# Designing a minibinder for ribosomal protein L11 methyltransferase

The target is ribosomal protein L11 methyltransferase from Hyphomicrobiales.

Target sequence: MQLTDRRKFILEQTRIHPVPHAPSISLHLADEDVDLWHMGEDELEALGLPSPFWAFAWAGGQALARYILDNPEVVAGKHILDFASGSGLVAIAAIKAGARSAVAADIDPFAADAALINATLNSVTIKSTTEDLLNKPPSQYDLICCGDVFYDPDMTKRVLNWLHSSDRSKPTHILVGDPQRSYFPASQLTHLQTYEIPVQRELEDNETKKTSVFTFLPQ

Starting binder: MRELIERFERRTGREFDEMWEFVVVFFIRNFDDPEEALEILEDLIRDEISDPYELFEEVQEILRERRR

Structure prediction before any mutation:
């Protein structure tokens, strides 16, 4: 799928919604009114549907965005990385709270494009990258934000190894937003705040998930 | 749908987050027989698939093959 086709797909398969726990930010999100939930004849004839995960405001990302907006000193004047950014929500929140720069990093090109579209929607400027940053040291940022990244044991191991590889001469601060998924590395993190985050489910729009923000203490 | 997801969680011994649930619901909604869909999903995730992105690709391939 070409770049123009990705942007067209994103705009056609989403609707604009305020983020439930960070309502000063709006995103192009999937809802029950779009065809993202169905594999139709066009998708069957093509290579299938693209990955859909960029089209949702996941619980960890919402908690991080809320925390940043409530505590702007954590990002003010700083260079921020939104790792595995999806929709770009955390990067957008960082800029709105006064960050000097924010990069939305996601290996999914739909996520990278969605993040830029969402930034424009919120009148902020961010950068995006599709580079796999886990192959590089994380030392070029003042803050790394990781929302919803602990969804399987291999990803958890890769992220922890990456975070531990930081340059000790210029330590990078880290924030994590997570509903404490099965692979959440609780022993390595310090709790900062807990929220009740509205989440979108197929059958219930009003369901909430207890979601926390943590810091990863540098050695 | 909730009953199906709860049964799936019990049989697999896994607590699924939003990403896993999305893929499970997507597959069930696009499959004709929900009991057969659950059996296929159980086979796919028995320790071999631990990544919801990978599960999404697999279920799409199954749907494509069955509709041919």
């Amino acid at each position: 799928m070409q770049l123009t086709d990705r942007r067209k797909f994103i705009l056609e398969q989403t609707r604009i919604h305020p983020v439930p726990h960070a309502p000063s930010i709006s995103l192009h999100l999937a809802d029950e009114d779009v065809d993202l939930w169905h594999m139709g004849e066009d998708e069957l004839e093509a290579l299938g549907l693209p990955s859909p995960f960029w089209a949702f405001a996941w619980a960890g990302g919402q908690a991080l965005a809320r925390y940043i907006l409530d505590n702007p000193e954590v990002v003010a004047g700083k260079h921020i990385l939104d790792f595995a950014s999806g929709s770009g929500l955390v990067a957008i929140a960082a800029i709105k709270a006064g960050a000097r720069s924010a990069v939305a990093a996601d290996i999914d090109p739909f996520a990278a494009d969605a993040a830029l579209i969402n930034a424009t929607l919120n009148s902020v400027t961010i950068k995006s990258t599709t580079e796999d940053l886990l192959n590089k040291p994380p030392s070029q940022y003042d803050l790394i934000c990781c929302g919803d990244v602990f969804y399987d044991p291999d990803m958890t191991k890769r992220v922890l190894n990456w975070l531990h590889s930081s340059d000790r001469s210029k330590p990078t601060h880290i924030l994590v937003g997570d509903p404490q998924r099965s692979y959440f590395p609780a022993s390595q993190l310090t709790h900062l705040q807990t929220y009740e985050i509205p989440v979108q489910r197929e059958l219930e729009d009003n369901e909430t998930k207890k979601t926390s923000v943590f810091t990863f203490l540098p050695q | 749908m909730r009953e199906l997801i709860e049964r799936f969680e019990r049989r697999t011994g896994r607590e699924f987050d939003e990403m896993w649930e999305f893929v499970v619901v997507f597959f069930i909604r696009n499959f004709d027989d929900p009991e057969e869909a659950l059996e296929i999903l159980e086979d796919l995730i028995r320790d071999e698939i631990s990544d919801p992105y990978e599960l999404f690709e697999e279920v799409q391939e199954i749907l494509r093959e069955r509709r041919r």

All structures and binding effects described here come from computation, not experiment.

## Mutant 1: Q60E

What is the predicted verdict on Q60E?

Result: Strongly detrimental. The binder's Gln60, in helix 4, lies against target Met39, Gly48 and Leu49 and hydrogen-bonds to the Leu49 backbone. The mutant cannot be placed reliably, perhaps because glutamate buries a charge and cannot donate that bond.

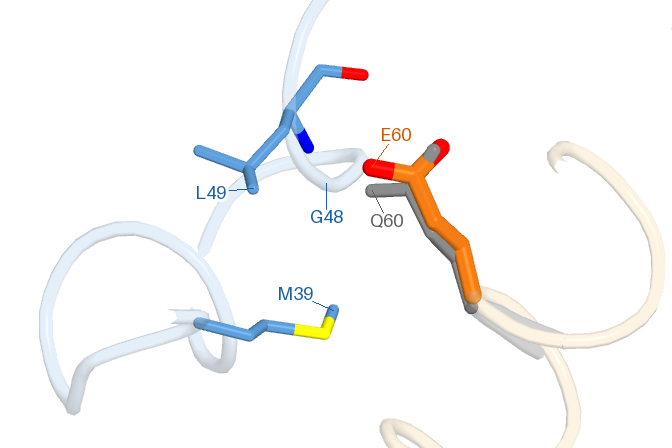
Q60E overlaid on the earlier pose near Met39, Gly48 and Leu49, with the old side chain gray, the new orange and target residues blue. The close-ups each come from a single predicted structure, whose polar contacts are dashed; the text follows the consensus of the predictions, so the two can differ.

## Mutant 2: E18Y

Does E18Y outperform the baseline, the best design so far?

Result: No, predicted binding is far weaker. The binder's Glu18, in helix 2, contacts target Trp58 and hydrogen-bonds to the Ala59 backbone. Tyrosine leaves the pose uncertain, possibly because its ring cannot fit and make that bond.

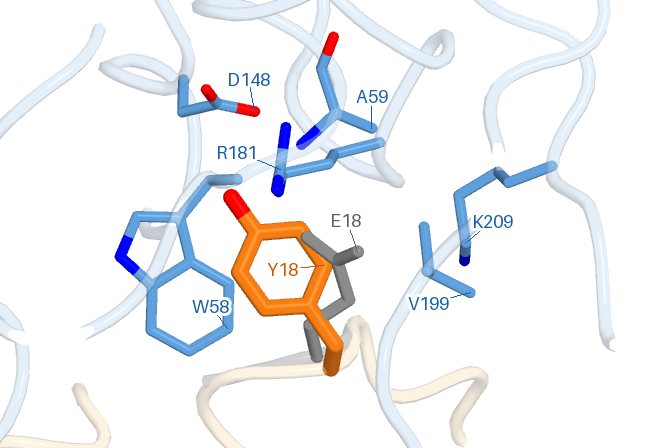
E18Y overlaid on the earlier pose near target Trp58, Ala59 and Asp148.

## Mutant 3: R14I

If we make R14I, do we lose affinity?

Result: Yes, predicted affinity falls. The binder's loop residue Arg14 grazes target Tyr183, while isoleucine makes no lasting contact. The effect may be indirect: the pose shifts, and binder Phe26 leaves target Trp37 and Leu49.

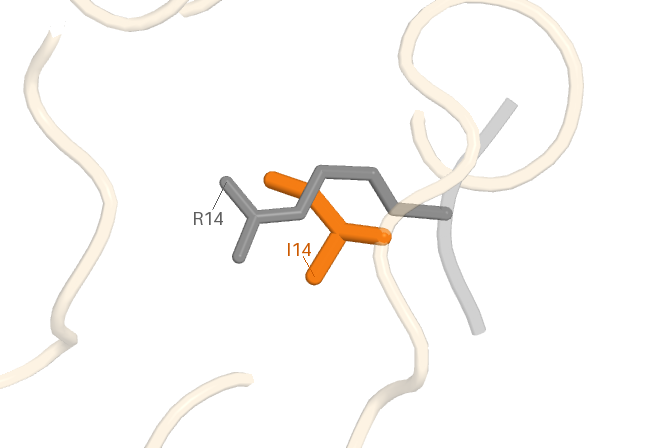
R14I, with the old binder overlaid on the new pose.

## Mutant 4: R14H/M19V/V23I

Should we expect R14H/M19V/V23I to boost binding?

Result: No, expect a decline. The binder's His14 has no stable partner. In helix 2, Val19 keeps target Phe53 and Trp58 but trades Tyr151 for Phe56, while Ile23 still meets Phe53. No single edit can be blamed.

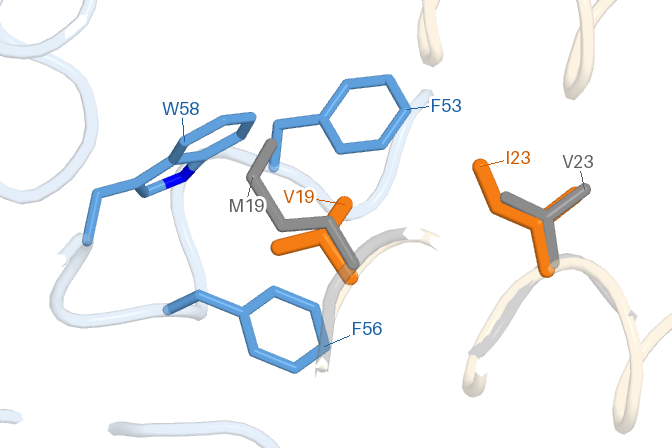
M19V and V23I near target Phe53, Phe56 and Trp58, with the old binder overlaid on the new pose.

## Mutant 5: F16L/E18D/E57N

How is F16L/E18D/E57N predicted to affect binding?

Result: Favorably, and it becomes the baseline. The pose shifts. Binder Asp18 keeps the Trp58 and Ala59 contacts, no longer sits close to the like-charged target Asp148, and forms a salt bridge with Arg181. Binder Leu16 and Asn57 newly brush target Lys209 and Pro50, respectively. The bridge plausibly helps, but no edit is tested alone.

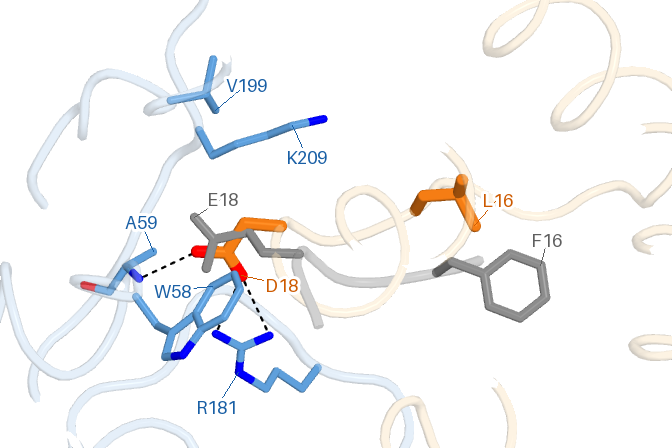
E18D and F16L near target Trp58, Ala59, Arg181 and Lys209.

## Mutant 6: F26W

Does F26W beat the baseline?

Result: Yes, it is predicted to bind better and is carried forward. The binder's Phe26, in helix 2, now only skims target Trp37. Tryptophan rests against Leu36, so the larger ring probably fills this hydrophobic site better.

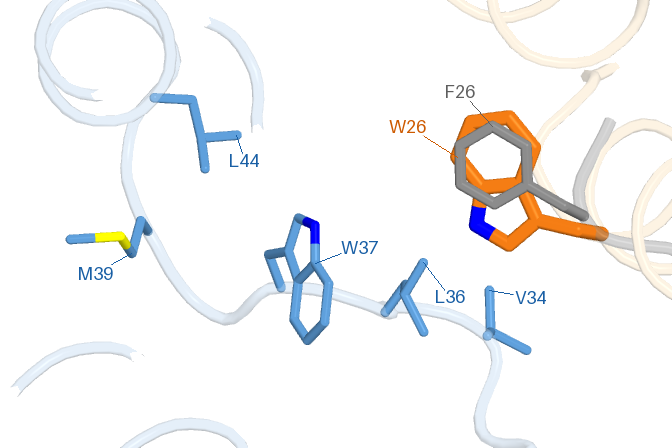
F26W near target Val34, Leu36 and Trp37.

## Mutant 7: M19Y

Does M19Y cost affinity?

Result: Yes, computed affinity falls sharply. The binder's Met19 nestles among target Phe53, Trp58, Tyr151 and Arg181. Tyrosine keeps these and hydrogen-bonds to the Asp148 backbone, but binder Asp18 loses its Ala59 bond and binder Phe22 leaves Trp58. The rigid ring may displace its neighbors.

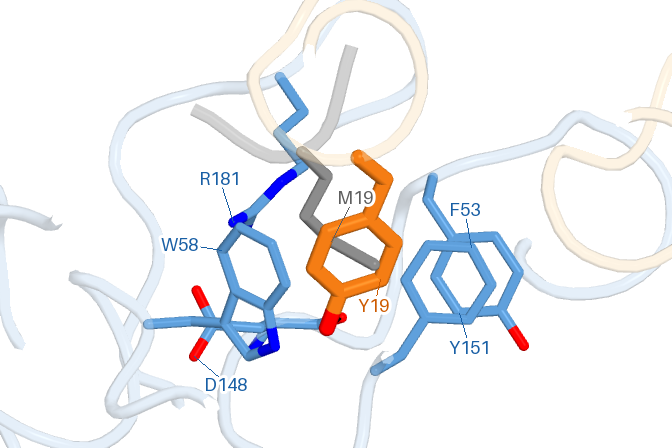
M19Y among target Phe53, Trp58, Asp148, Tyr151 and Arg181.

## Mutant 8: D51G

Should we expect a gain from D51G?

Result: Yes, a boost is likely, and this is the new baseline. The binder's loop residue Asp51 presses against target Tyr151 and the like-charged Asp152. Glycine hardly reaches either, so removing repulsion seems to outweigh the lost contact.

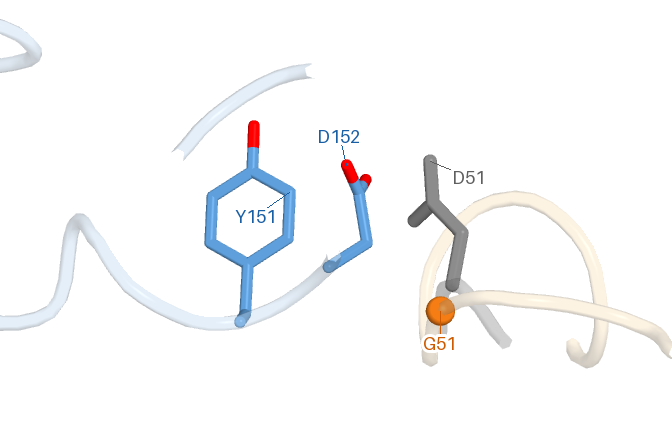
D51G beside target Tyr151 and Asp152.

## Mutant 9: D18I/F22Y/F56L

What is the modelled verdict on D18I/F22Y/F56L?

Result: Severely detrimental. The mutant has no dependable pose. Binder Ile18 cannot form the Arg181 salt bridge, and the other edits alter the binder's Phe22 and Phe56, which both contact target Leu36 and Pro52. Any of these changes could be responsible.

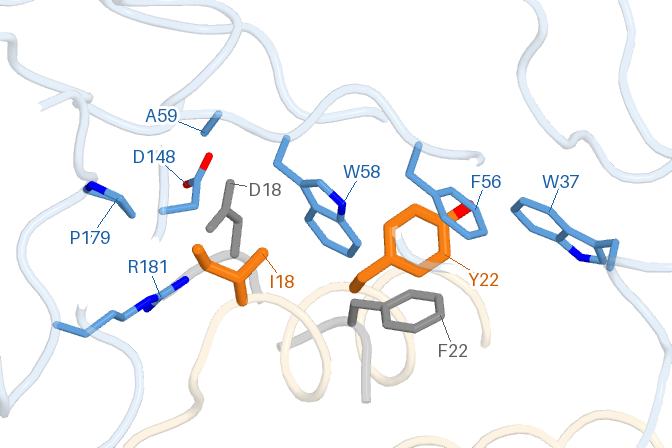
F22Y and D18I near target Phe56, Trp58, Ala59 and Arg181.

## Mutant 10: D18M

Does D18M outperform the baseline?

Result: No, it falls far short in predicted binding. Binder Met18 keeps target Trp58 and reaches Val199 and Lys209, but loses the Ala59 bond and Arg181 bridge as the pose shifts. Together with E18Y, this suggests that the site needs a carboxylate.

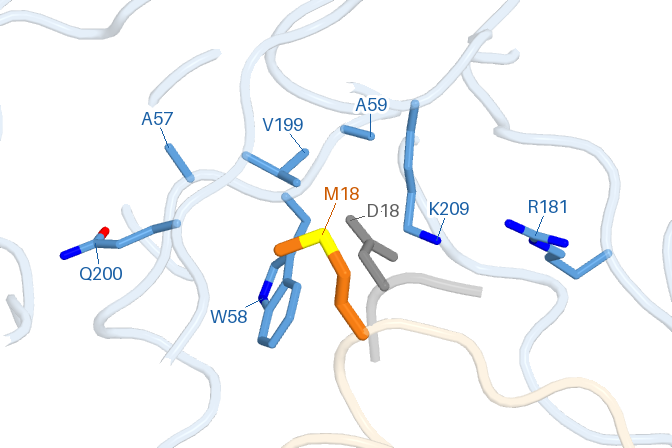
D18M near target Trp58, Ala59, Arg181 and Val199.

## Mutant 11: M19L

If we make M19L, does affinity drop?

Result: Yes, steeply in the model. Binder Leu19 keeps target Phe53, Trp58 and Arg181 but loses Tyr151, and the pose moves. Since valine and tyrosine also appear in weaker mutants, methionine's slender, flexible shape may matter.

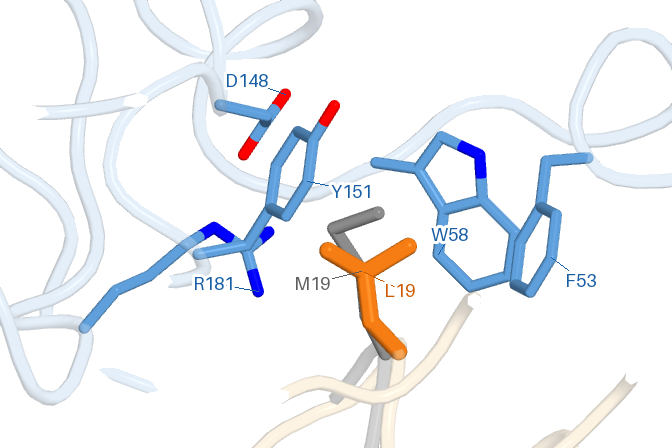
M19L among target Phe53, Trp58, Tyr151 and Arg181.

## Mutant 12: P52L

Should we expect P52L to strengthen binding?

Result: No, expect a large decline. The binder's Pro52, in helix 4, contacts target Phe53 and Tyr151. Leucine does too, so these contacts do not explain the result. The pose shifts and binder Met19 leaves Phe53, hinting that proline holds the local geometry.

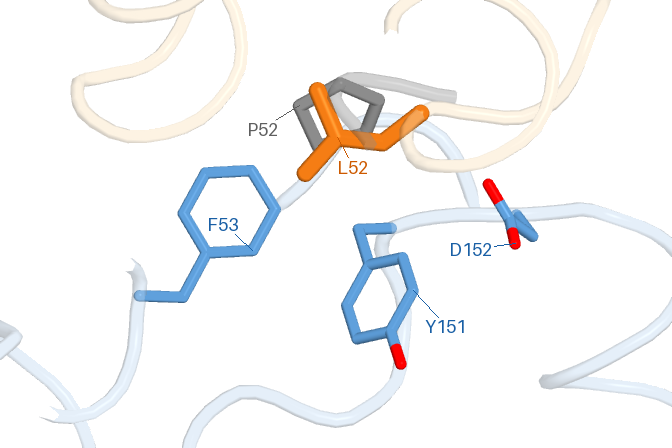
P52L beside target Phe53, Tyr151 and Asp152.

## Mutant 13: D17E

What is the computed verdict on D17E?

Result: Highly detrimental. The binder's loop residue Asp17 forms a salt bridge with target Arg181. Glutamate still touches Arg181 but exchanges the bridge for hydrogen bonds to Ser182. The pose shifts and binder Asp18 loses its Ala59 bond, suggesting that length matters as well as charge.

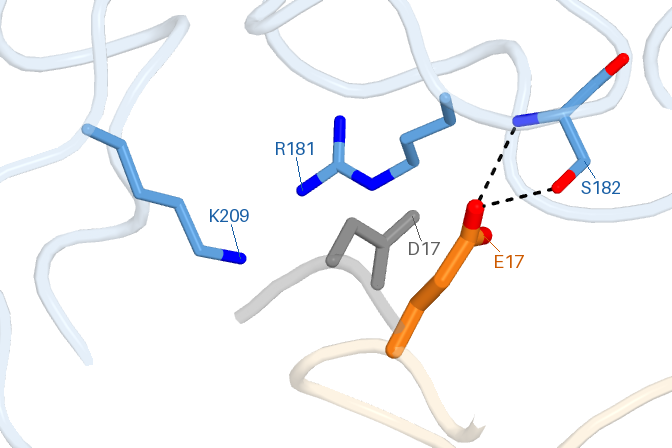
D17E near target Arg181, Ser182 and Lys209.

## Mutant 14: F22K

Does F22K bind better than the baseline?

Result: No, the prediction is much worse. The binder's Phe22, in helix 2, sits among target Leu36, Pro52, Phe56 and Trp58. In a shifted pose, lysine gains Trp37 and a Glu202 salt bridge but abandons Leu36 and Pro52. The bridge apparently cannot replace the ring's hydrophobic packing.

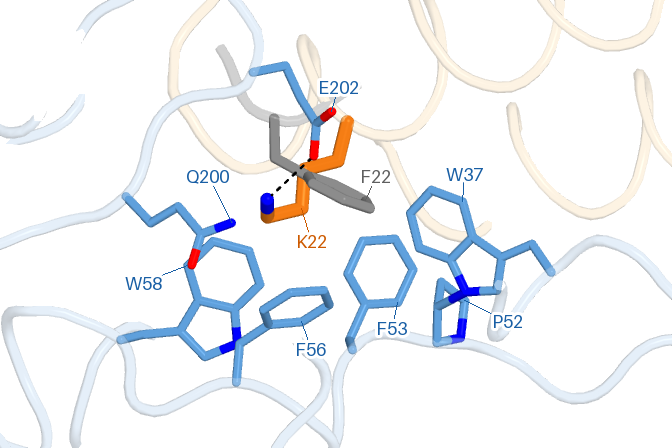
F22K near target Trp37, Pro52, Phe56, Trp58 and Glu202.

## Mutant 15: N30I

Do we lose affinity with N30I?

Result: Yes, modelled affinity falls. The binder's Asn30, in helix 2, touches target Val34 and hydrogen-bonds to its backbone. Isoleucine lacks the amide and keeps no consistent contact, which probably accounts for the loss.

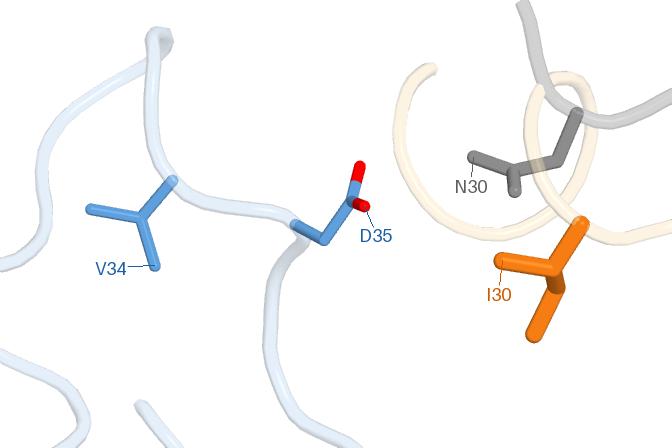
N30I near target Val34 and Asp35.

## The final design

Mutant 8 is the best overall, carrying F16L/E18D/F26W/D51G/E57N. Its modelled interface is confident, and its predicted binding is far better than the starting binder's.

Final sequence: MRELIERFERRTGRELDDMWEFVVVWFIRNFDDPEEALEILEDLIRDEISGPYELFNEVQEILRERRR

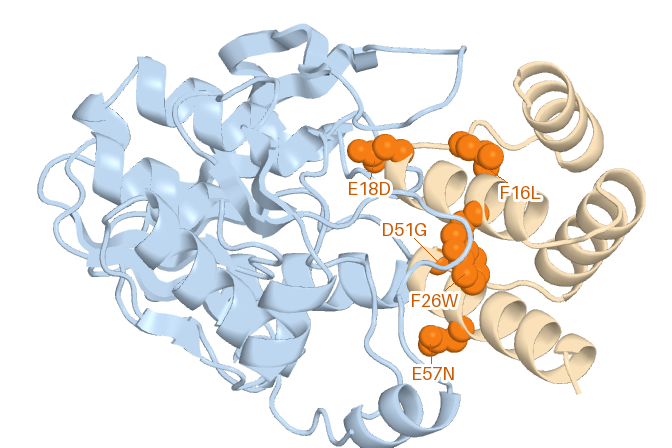
The final complex, with the target pale blue, the binder pale orange and side chains that differ from the start as orange spheres.

## What this target wants

The predictions favor a hydrophobic core covering target Leu36, Pro52, Phe53, Phe56, Trp58 and Tyr151. The binder supplies flexible Met19, aromatic Phe22, large Trp26 and rigid Pro52, supported by Val23, Tyr53 and Phe56.

Around that core, they favor short acidic side chains at binder positions 17 and 18 for target Arg181, an amide at 30 for the Val34 backbone, and glycine over aspartate at 51, beside target Asp152.

They disfavor nonpolar or aromatic replacements at binder position 18, a ring or branch at 19, lysine at 22 and, in the starting design, glutamate at 60 or isoleucine at 14. Even conservative swaps such as D17E and M19L carry large predicted costs, and new contacts can accompany weaker predicted binding when established ones are lost.